# A nanobody against a GntR family regulator

The target is a DNA-binding GntR family transcriptional regulator from Micrococcales.

Target sequence: MVSNDEVRPAGLTVDLTARVGDQVFRALRTAIVNGELPEGYRLRIRDLADELGTSVMPVREAIRRLEEIGLAEAVPYRGAVVKQLTGEELLNIYGVRRLLEVEAARAGVPHVDGATLEAAESEFTALELAITEQRAVDYLDRDEALLTLLYGASGNPVLVETITALWLRCRNYKIVGATQELTAGHPENLSLYQRQLLDAVASGDADAAGEVTAASIDAAIERIRTAFAG

Starting nanobody, numbered sequentially along the chain: EVQLVESGGGVVQPGGSLRLSCAASGSIIRFSVLAWYRQAPGKQRELVALIGVFNTTTSADSVKGRFTISRVNAKDTVYLQMNSLRPEDTALYYCYMSENAIPGEGAYWGQGTLVTVSS

Predicted starting complex, target first:
């Protein structure tokens, strides 16, 4: 523990050793989420330590934590790499997402107040701007912020945290998919689900919210099956 | 406890240059994604430029080639060098920092600095 009166000048934050490890872990996780470290990227400990201005031990520990949560994997003779999900792994993740997100959507509807709905509509507007400007990462950030608002109304933080962890695991796949949709031809499909969900929530229809959520995830599952067929 | 303070805004003639600075306190920027956003009157806030943890940069098409984002981690400061300014660049410019990939956490905004491009 660092004393404020002896070793820390005013306006300068001095992190403890454990805090540096947490910061390295968060930095690597953020870089993966933002596409800066794509699937298959080799997580070379010395290179990362040099780039982050830290020693190798917190980097090694951060990589282990990434492996524990499914964002990195050890590959024989190559060390740790950013996780690349198989079609089977994606289908398993999306199956669990379906169960949890349908429940979060349904349970949230009775408790979404006007302020929450207004905030979600604002995220939807920002999501549409991201589509127009072809910013895939921003689109996904707006989508997840919108859904977190609606699912948060369920009042179950364990449910929301579990969903968020699954989103994190499939984030690189989602970035590739959103990028392809934005360049390929029918970008209106990227906001259809969110519009339908907002309408169901505004009308207080929990069953419709669950059905829209299920339909959206089922469509994504079908795209995964098609993409990995053969 | 995290605070972002912008400076360097002002009035400049078309074709001129400005350099915006954003000083961070309460956090170390080395591990963060940093960005500049802008909002003109009556318009939506839009991304201007972003710099990732590993210094990968992204810029809006409207400023590409004219604006450059950079960071000096030792000073906990992010910069936006704005060259060849045009009247449509007139806006309130916001500094943004993200420490975390979790929605609703670790995202911070400054209060903004005004840039006016006019004769």
């Amino acid at each position: 523990m660092v004393s404020n009166d002896e070793v820390r000048p005013a306006g300068l934050t001095v992190d403890l050793t454990a805090r540096v490890g947490d910061q390295v872990f968060r930095a690597l996780r953020t870089a993966i989420v933002n596409g800066e470290l794509p699937e298959g990227y080799r997580l070379r400990i010395r290179d990362l330590a040099d780039e982050l201005g830290t020693s190798v031990m917190p980097v090694r520990e951060a990589i282990r934590r990434l492996e524990e949560i499914g964002l990195a994997e050890a590959v024989p003779y190559r060390g740790a790499v950013v996780k690349q999900l198989t079609g089977e792994e994606l289908l398993n993740i999306y199956g669990v997402r379906r169960l949890l997100e349908v429940e979060a959507a349904r349970a949230g509807v009775p408790h979404v107040d006007g302020a929450t709905l207004e905030a979600a509509e604002s995220e939807f507007t920002a999501l549409e701007l991201a589509i127009t400007e072809q910013r895939a990462v921003d689109y996904l950030d707006r989508d997840e912020a919108l859904l977190t608002l609606l699912y948060g109304a369920s009042g179950n933080p364990v449910l929301v945290e579990t969903i968020t962890a699954l989103w994190l695991r499939c984030r690189n796949y989602k970035i590739v998919g959103a990028t392809q949709e934005l360049t390929a031809g029918h970008p209106e499909n990227l906001s259809l689900y969110q519009r339908q969900l907002l309408d169901a929530v505004a009308s207080g229809d929990a069953d419709a919210a669950g059905e829209v959520t299920a339909a959206s995830i089922d469509a994504a599952i079908e795209r995964i099956r098609t993409a990995f067929a053969g | 406890e995290v605070q972002l303070v912008e400076s360097g805004g002002g009035v400049v003639q078309p074709g001129g240059s400005l350099r915006l600075s954003c000083a961070a306190s309460g956090s170390i920027i080395r591990f963060s994604v940093l960005a500049w956003y802008r909002q003109a009157p009556g318009k939506q806030r839009e991304l201007v430029a972003l710099i990732g943890v590993f210094n990968t940069t992204t810029s809006a098409d409207s400023v590409k080639g004219r604006f450059t984002i950079s960071r000096v981690n030792a000073k906990d400061t992010v910069y936006l060098q704005m060259n060849s300014l045009r009247p449509e660049d007139t806006a309130l410019y916001y500094c943004y920092m993200s420490e975390n990939a979790i929605p609703g956490e670790g995202a911070y905004w400054g209060q903004g600095t005004l840039v006016t491009v006019s004769s």

All structures and all changes in binding described here come from computation, not measurement.

## Trial 1. N55V/N100Q

N55V/N100Q is strongly disfavored by the calculation relative to the starting design, which serves as the template until a variant improves on it. In the binder's CDR2, V55 keeps the backbone hydrogen bond to target E36. In CDR3, N100 grazes target R29 and T30, and Q100 touches T30, V33 and D141 just as lightly. These contacts do not explain the loss.

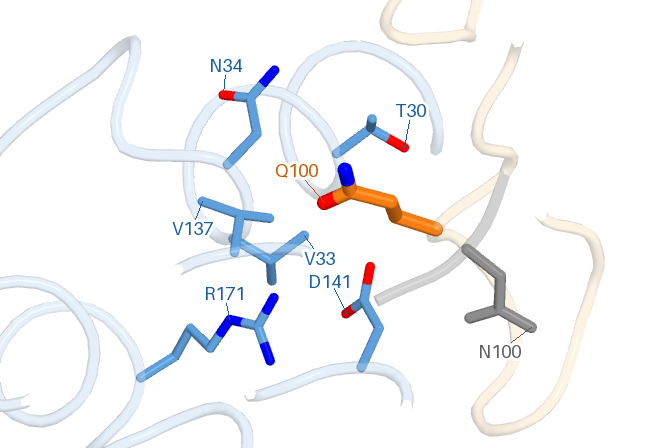
N100Q near target T30, V33 and D141, with the old binder laid onto the new pose, the old side chain gray, the new one orange and target residues blue. Dashes in these pictures mark polar contacts in a single prediction; only those that persist from model to model count as bonds in the text.

## Trial 2. F31L/V33I

The calculation strongly disfavors the CDR1 pair F31L/V33I. Binder F31 lies against target Q23, V24, A27 and L52, whereas the smaller leucine reaches only Q23 and L52. Binder I33 meets target T30 more fully than valine does, and the pose shifts. The contacts gained apparently do not compensate.

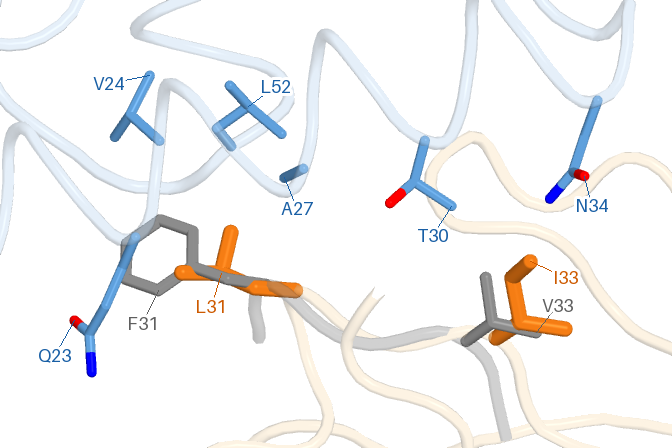
F31L/V33I beside target Q23, V24, A27, T30 and L52.

## Trial 3. S27N/F54E

S27N/F54E is heavily disfavored, and the variant cannot be placed reliably. Binder S27 has no steady contact, but F54 nestles among target L28, A31, E36, L37, L48, E51 and L52. Glutamate would bring a negative charge into a largely nonpolar pocket that already has acidic residues, making it the likelier cause.

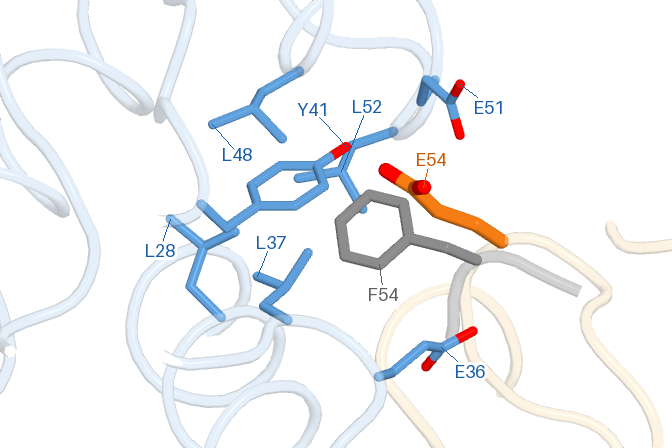
F54E among target L28, E36, L37, L48 and E51, with the variant laid onto the earlier pose.

## Trial 4. G26K/F31L

By a wide margin, the calculation disfavors G26K/F31L. Neither glycine nor lysine at binder position 26 steadily engages the target. In a shifted pose, binder L31 retains target Q23, A27 and L52 but loses V24. Reduced packing may matter, as may the loss of a flexible glycine from the loop.

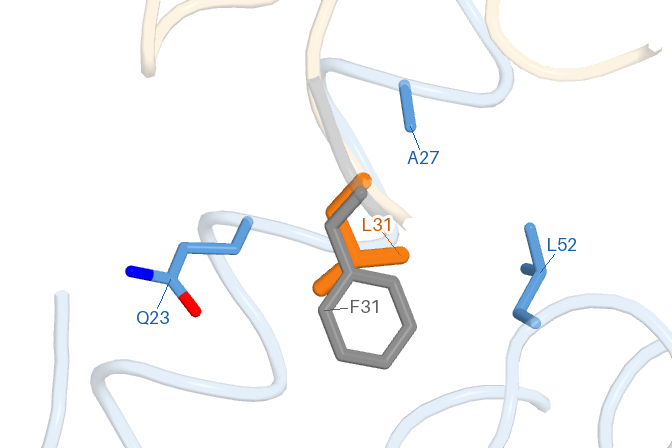
F31L beside target Q23, A27 and L52, with the old binder laid onto the new pose.

## Trial 5. V53I/G104R

V53I/G104R is favored by the calculation and becomes the template. Binder I53 keeps valine's contact with target A27 and its backbone hydrogen bond to E36, and also reaches T30 as the pose shifts. Binder R104, replacing a glycine with no steady contact, sits near the like charge of target R142. Fuller packing against the helix is the more plausible benefit, although neither replacement is tested alone.

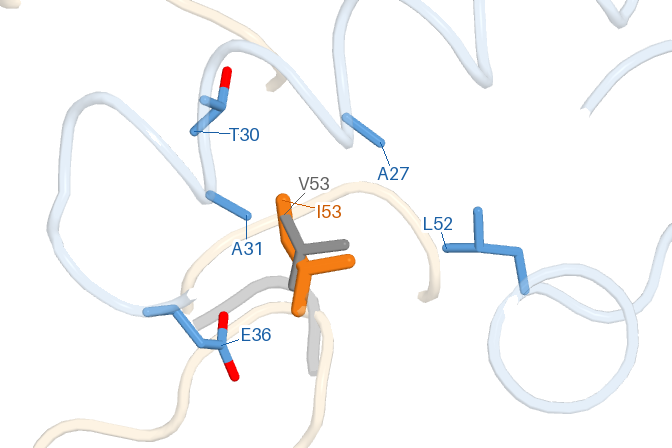
V53I beside target A27, T30 and E36.

## Trial 6. R30L/F31L

Against the new template, R30L/F31L is strongly disfavored. Binder R30 donates a hydrogen bond to the backbone of target G53, which a leucine side chain cannot do, and the F31 ring covers target Q23, A27 and L52. Replacing both may loosen CDR1, but no dependable pose emerges to show it.

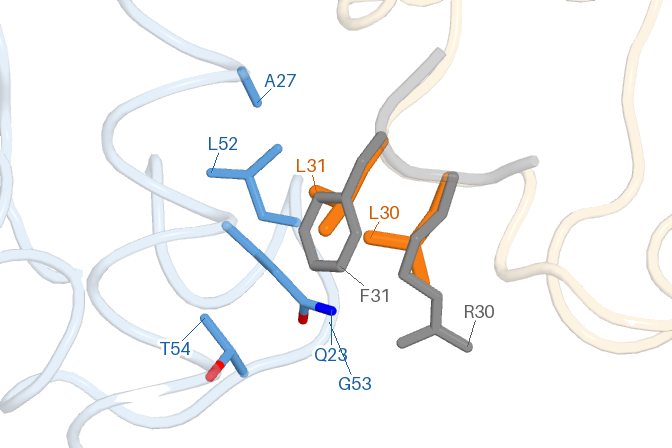
R30L/F31L near target Q23, A27, L52 and G53.

## Trial 7. R30W/I53Q

The calculation heavily disfavors R30W/I53Q and leaves its placement uncertain. A bulky, rigid ring replaces the flexible arginine that reaches the backbone of target G53. A polar amide replaces the hydrocarbon resting on target A27 and T30. Either change could account for the result.

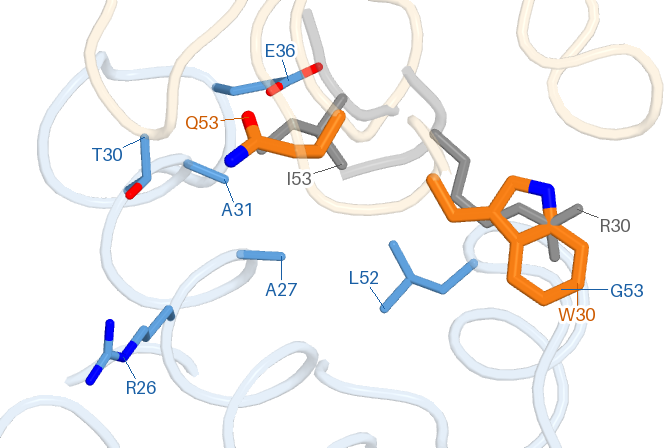
R30W/I53Q near target A27, T30, L52 and G53.

## Trial 8. G52S/P103K

G52S/P103K is strongly disfavored, with no trustworthy pose. Binder G52 only brushes target E36, and P103 has no steady partner, so lost contacts explain little. Glycine and proline both have unusual backbone preferences, and replacing them may reshape the binding loops.

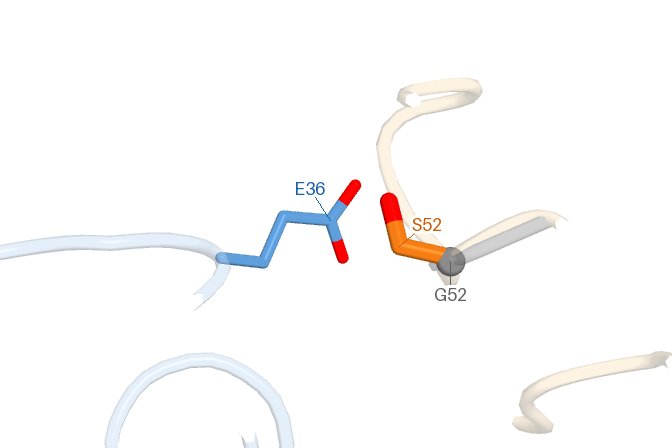
G52S beside target E36, with the variant laid onto the earlier pose.

## Trial 9. F31I/I53V

The calculation is essentially indifferent to F31I/I53V, and the template stays. Binder I31 keeps target Q23 and A27 but loses L52, while V53 keeps target T30 and the E36 bond but loses A27. In the shifted pose, binder V33 meets target N34, and binder I102 meets target T164 and W167. These gains may offset the losses, and a ring at position 31 appears dispensable in this setting.

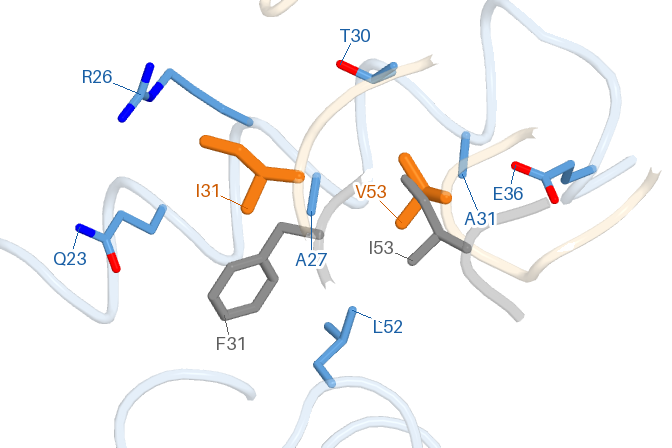
F31I/I53V beside target Q23, A27, T30 and L52.

## Trial 10. R30K/A101T

The calculation favors R30K/A101T, and both replacements join the template. Where binder R30 bonds to the backbone of target G53, K30 bonds to the backbones of both L52 and G53 and lies against L52. Binder A101 merely skims target T30, whereas T101 forms a hydrogen bond with D141.

Packing also spreads: binder F31 reaches target T54, binder E99 meets target R26, and binder I102 meets target R142. Better anchoring of CDR1, CDR3 or both probably underlies the predicted gain.

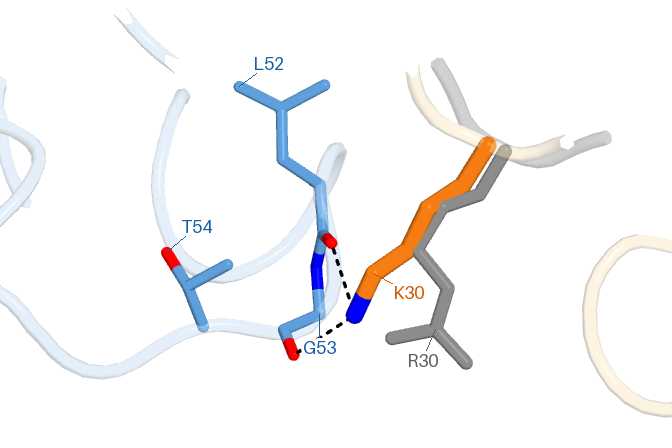
R30K beside target L52, G53 and T54.

## Trial 11. I53T/T56K

I53T/T56K is disfavored by a large margin. Both binder positions keep their backbone bonds to target E36, but the smaller, polar T53 no longer rests on target A27 and T30. Binder K56 trades threonine's side-chain bond to target E36 for one to the backbone of G35, and forms no salt bridge. The backbone bonds seem insufficient without well-fitted side chains.

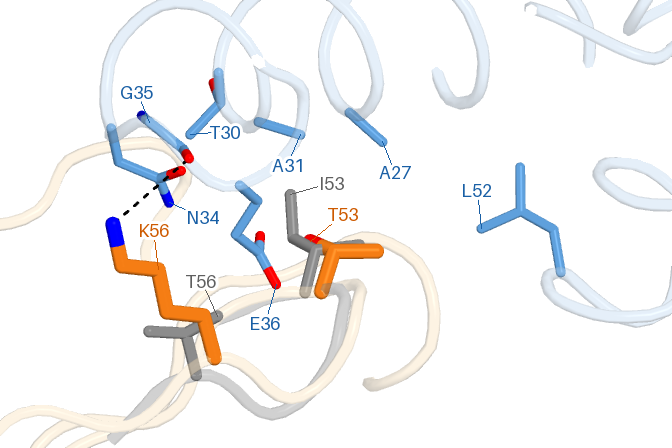
I53T/T56K near target A27, T30, G35 and E36.

## Trial 12. T101V/I102L

The calculation disfavors T101V/I102L. Valine resembles threonine in shape but lacks its hydroxyl, and binder V101 gives up the bond to target D141 to lie against target T30 and V33. Binder I102 fits against target D138, D141 and R142, whereas L102 only grazes E144 and L168. Binder E99 also loses its salt bridge to target R26, and binder E46 nears the like charge of target E133. Together these changes suggest a less well-seated CDR3.

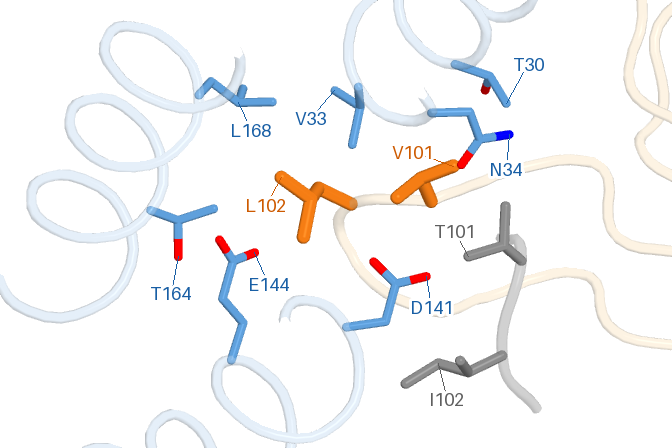
T101V/I102L near target T30, V33, D141, E144 and L168, with the old binder laid onto the new pose.

## Trial 13. F54L/I102T

F54L/I102T is strongly disfavored by the calculation. Binder L54 stays in the nonpolar pocket but, unlike phenylalanine, misses target L28 and E51. Binder T102 hydrogen-bonds to target D138 while surrendering isoleucine's contacts with D141 and R142, and binder K30 loses its bond to target L52. An underfilled pocket is a reasonable explanation, though position 102 may share the blame.

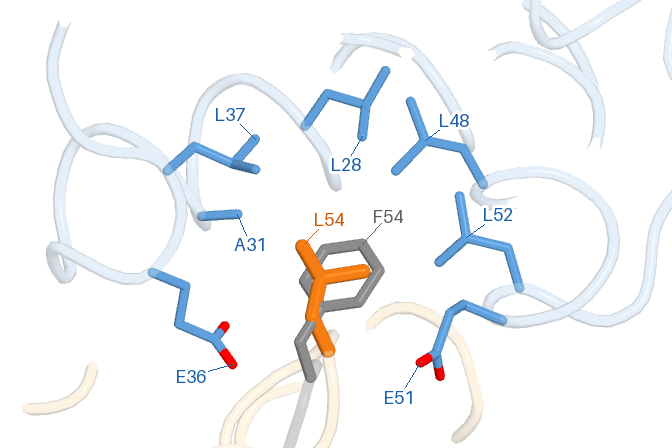
F54L among target L28, A31, L37, L48, E51 and L52.

## Trial 14. I53S/I102N

With I53S/I102N, the design is heavily disfavored and has no reliable pose. In the template, binder I53 covers target A27 and T30, and I102 lies along target D138, D141 and R142. Small polar side chains probably cannot supply the same packing surface.

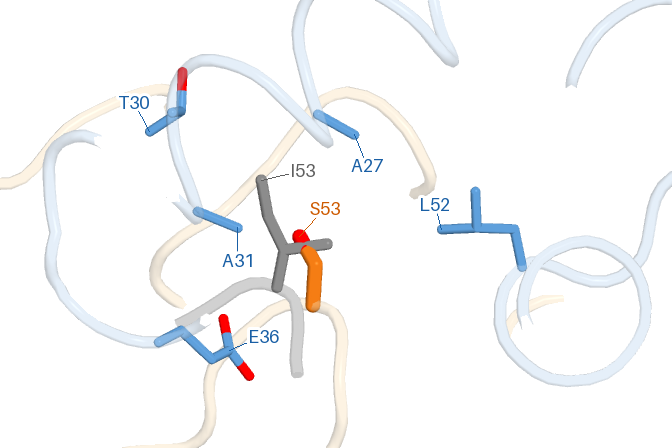
I53S beside target A27, T30 and E36.

## Trial 15. K30Y/E99G

The calculation strongly disfavors K30Y/E99G. Binder Y30 rests on target L52 and G53 without lysine's hydrogen bonds. Binder G99 loses everything glutamate provides: the salt bridge and packing with target R26, and a backbone bond to T30. The pose shifts, and binder T101 and I102 part from target D141. Lost polar anchors in both loops probably contribute.

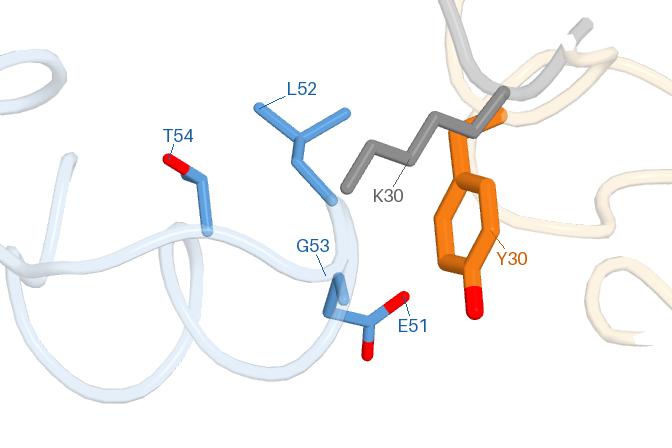
K30Y beside target E51, L52, G53 and T54.

## What the target asks of a binder

The best design is that of trial 10, carrying R30K/V53I/A101T/G104R. The calculation strongly favors it over the start and models its interface with confidence.

Final sequence: EVQLVESGGGVVQPGGSLRLSCAASGSIIKFSVLAWYRQAPGKQRELVALIGIFNTTTSADSVKGRFTISRVNAKDTVYLQMNSLRPEDTALYYCYMSENTIPREGAYWGQGTLVTVSS

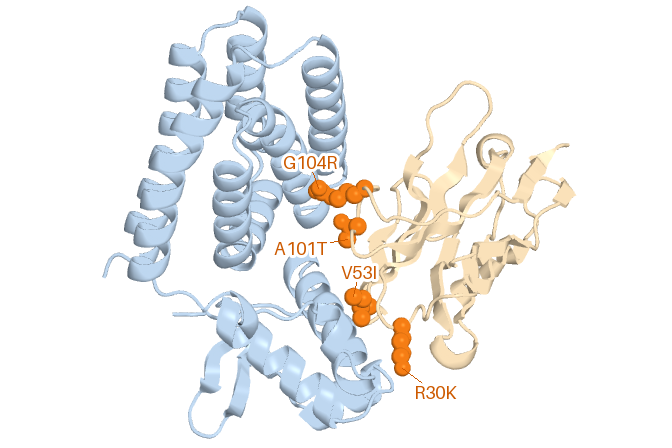
The final complex, with the target pale blue, the binder pale orange and side chains that differ from the start as orange spheres.

Because replacements come in pairs, the preferences of single positions are inferences. In CDR2, the predictions favor phenylalanine at binder position 54, filling the pocket lined by target L28, L37, L48 and L52. Beside it they favor a branched nonpolar residue at 53, isoleucine in the best design. The backbone of binder residues 53 to 56 and the hydroxyl of T56 hold target E36.

In CDR1, they favor a long, flexible hydrogen-bond donor at 30, with lysine reaching the backbone of target L52 and G53. Position 31 suits phenylalanine against target Q23, V24 and A27. Isoleucine is tolerated there in one pairing, whereas every pairing with leucine is disfavored.

In CDR3, they favor glutamate at 99 opposite target R26, threonine at 101 bonding to target D141, and isoleucine at 102 against target D138, D141 and R142. In the final model, binder R104 also bonds to the backbone of target D141.

The predictions argue against polar residues at binder positions 53 and 102, a smaller or charged residue at 54, and leucine or aromatic rings at 30. They also suggest caution in replacing binder G26, G52 and P103, which may shape the loops while making little or no contact.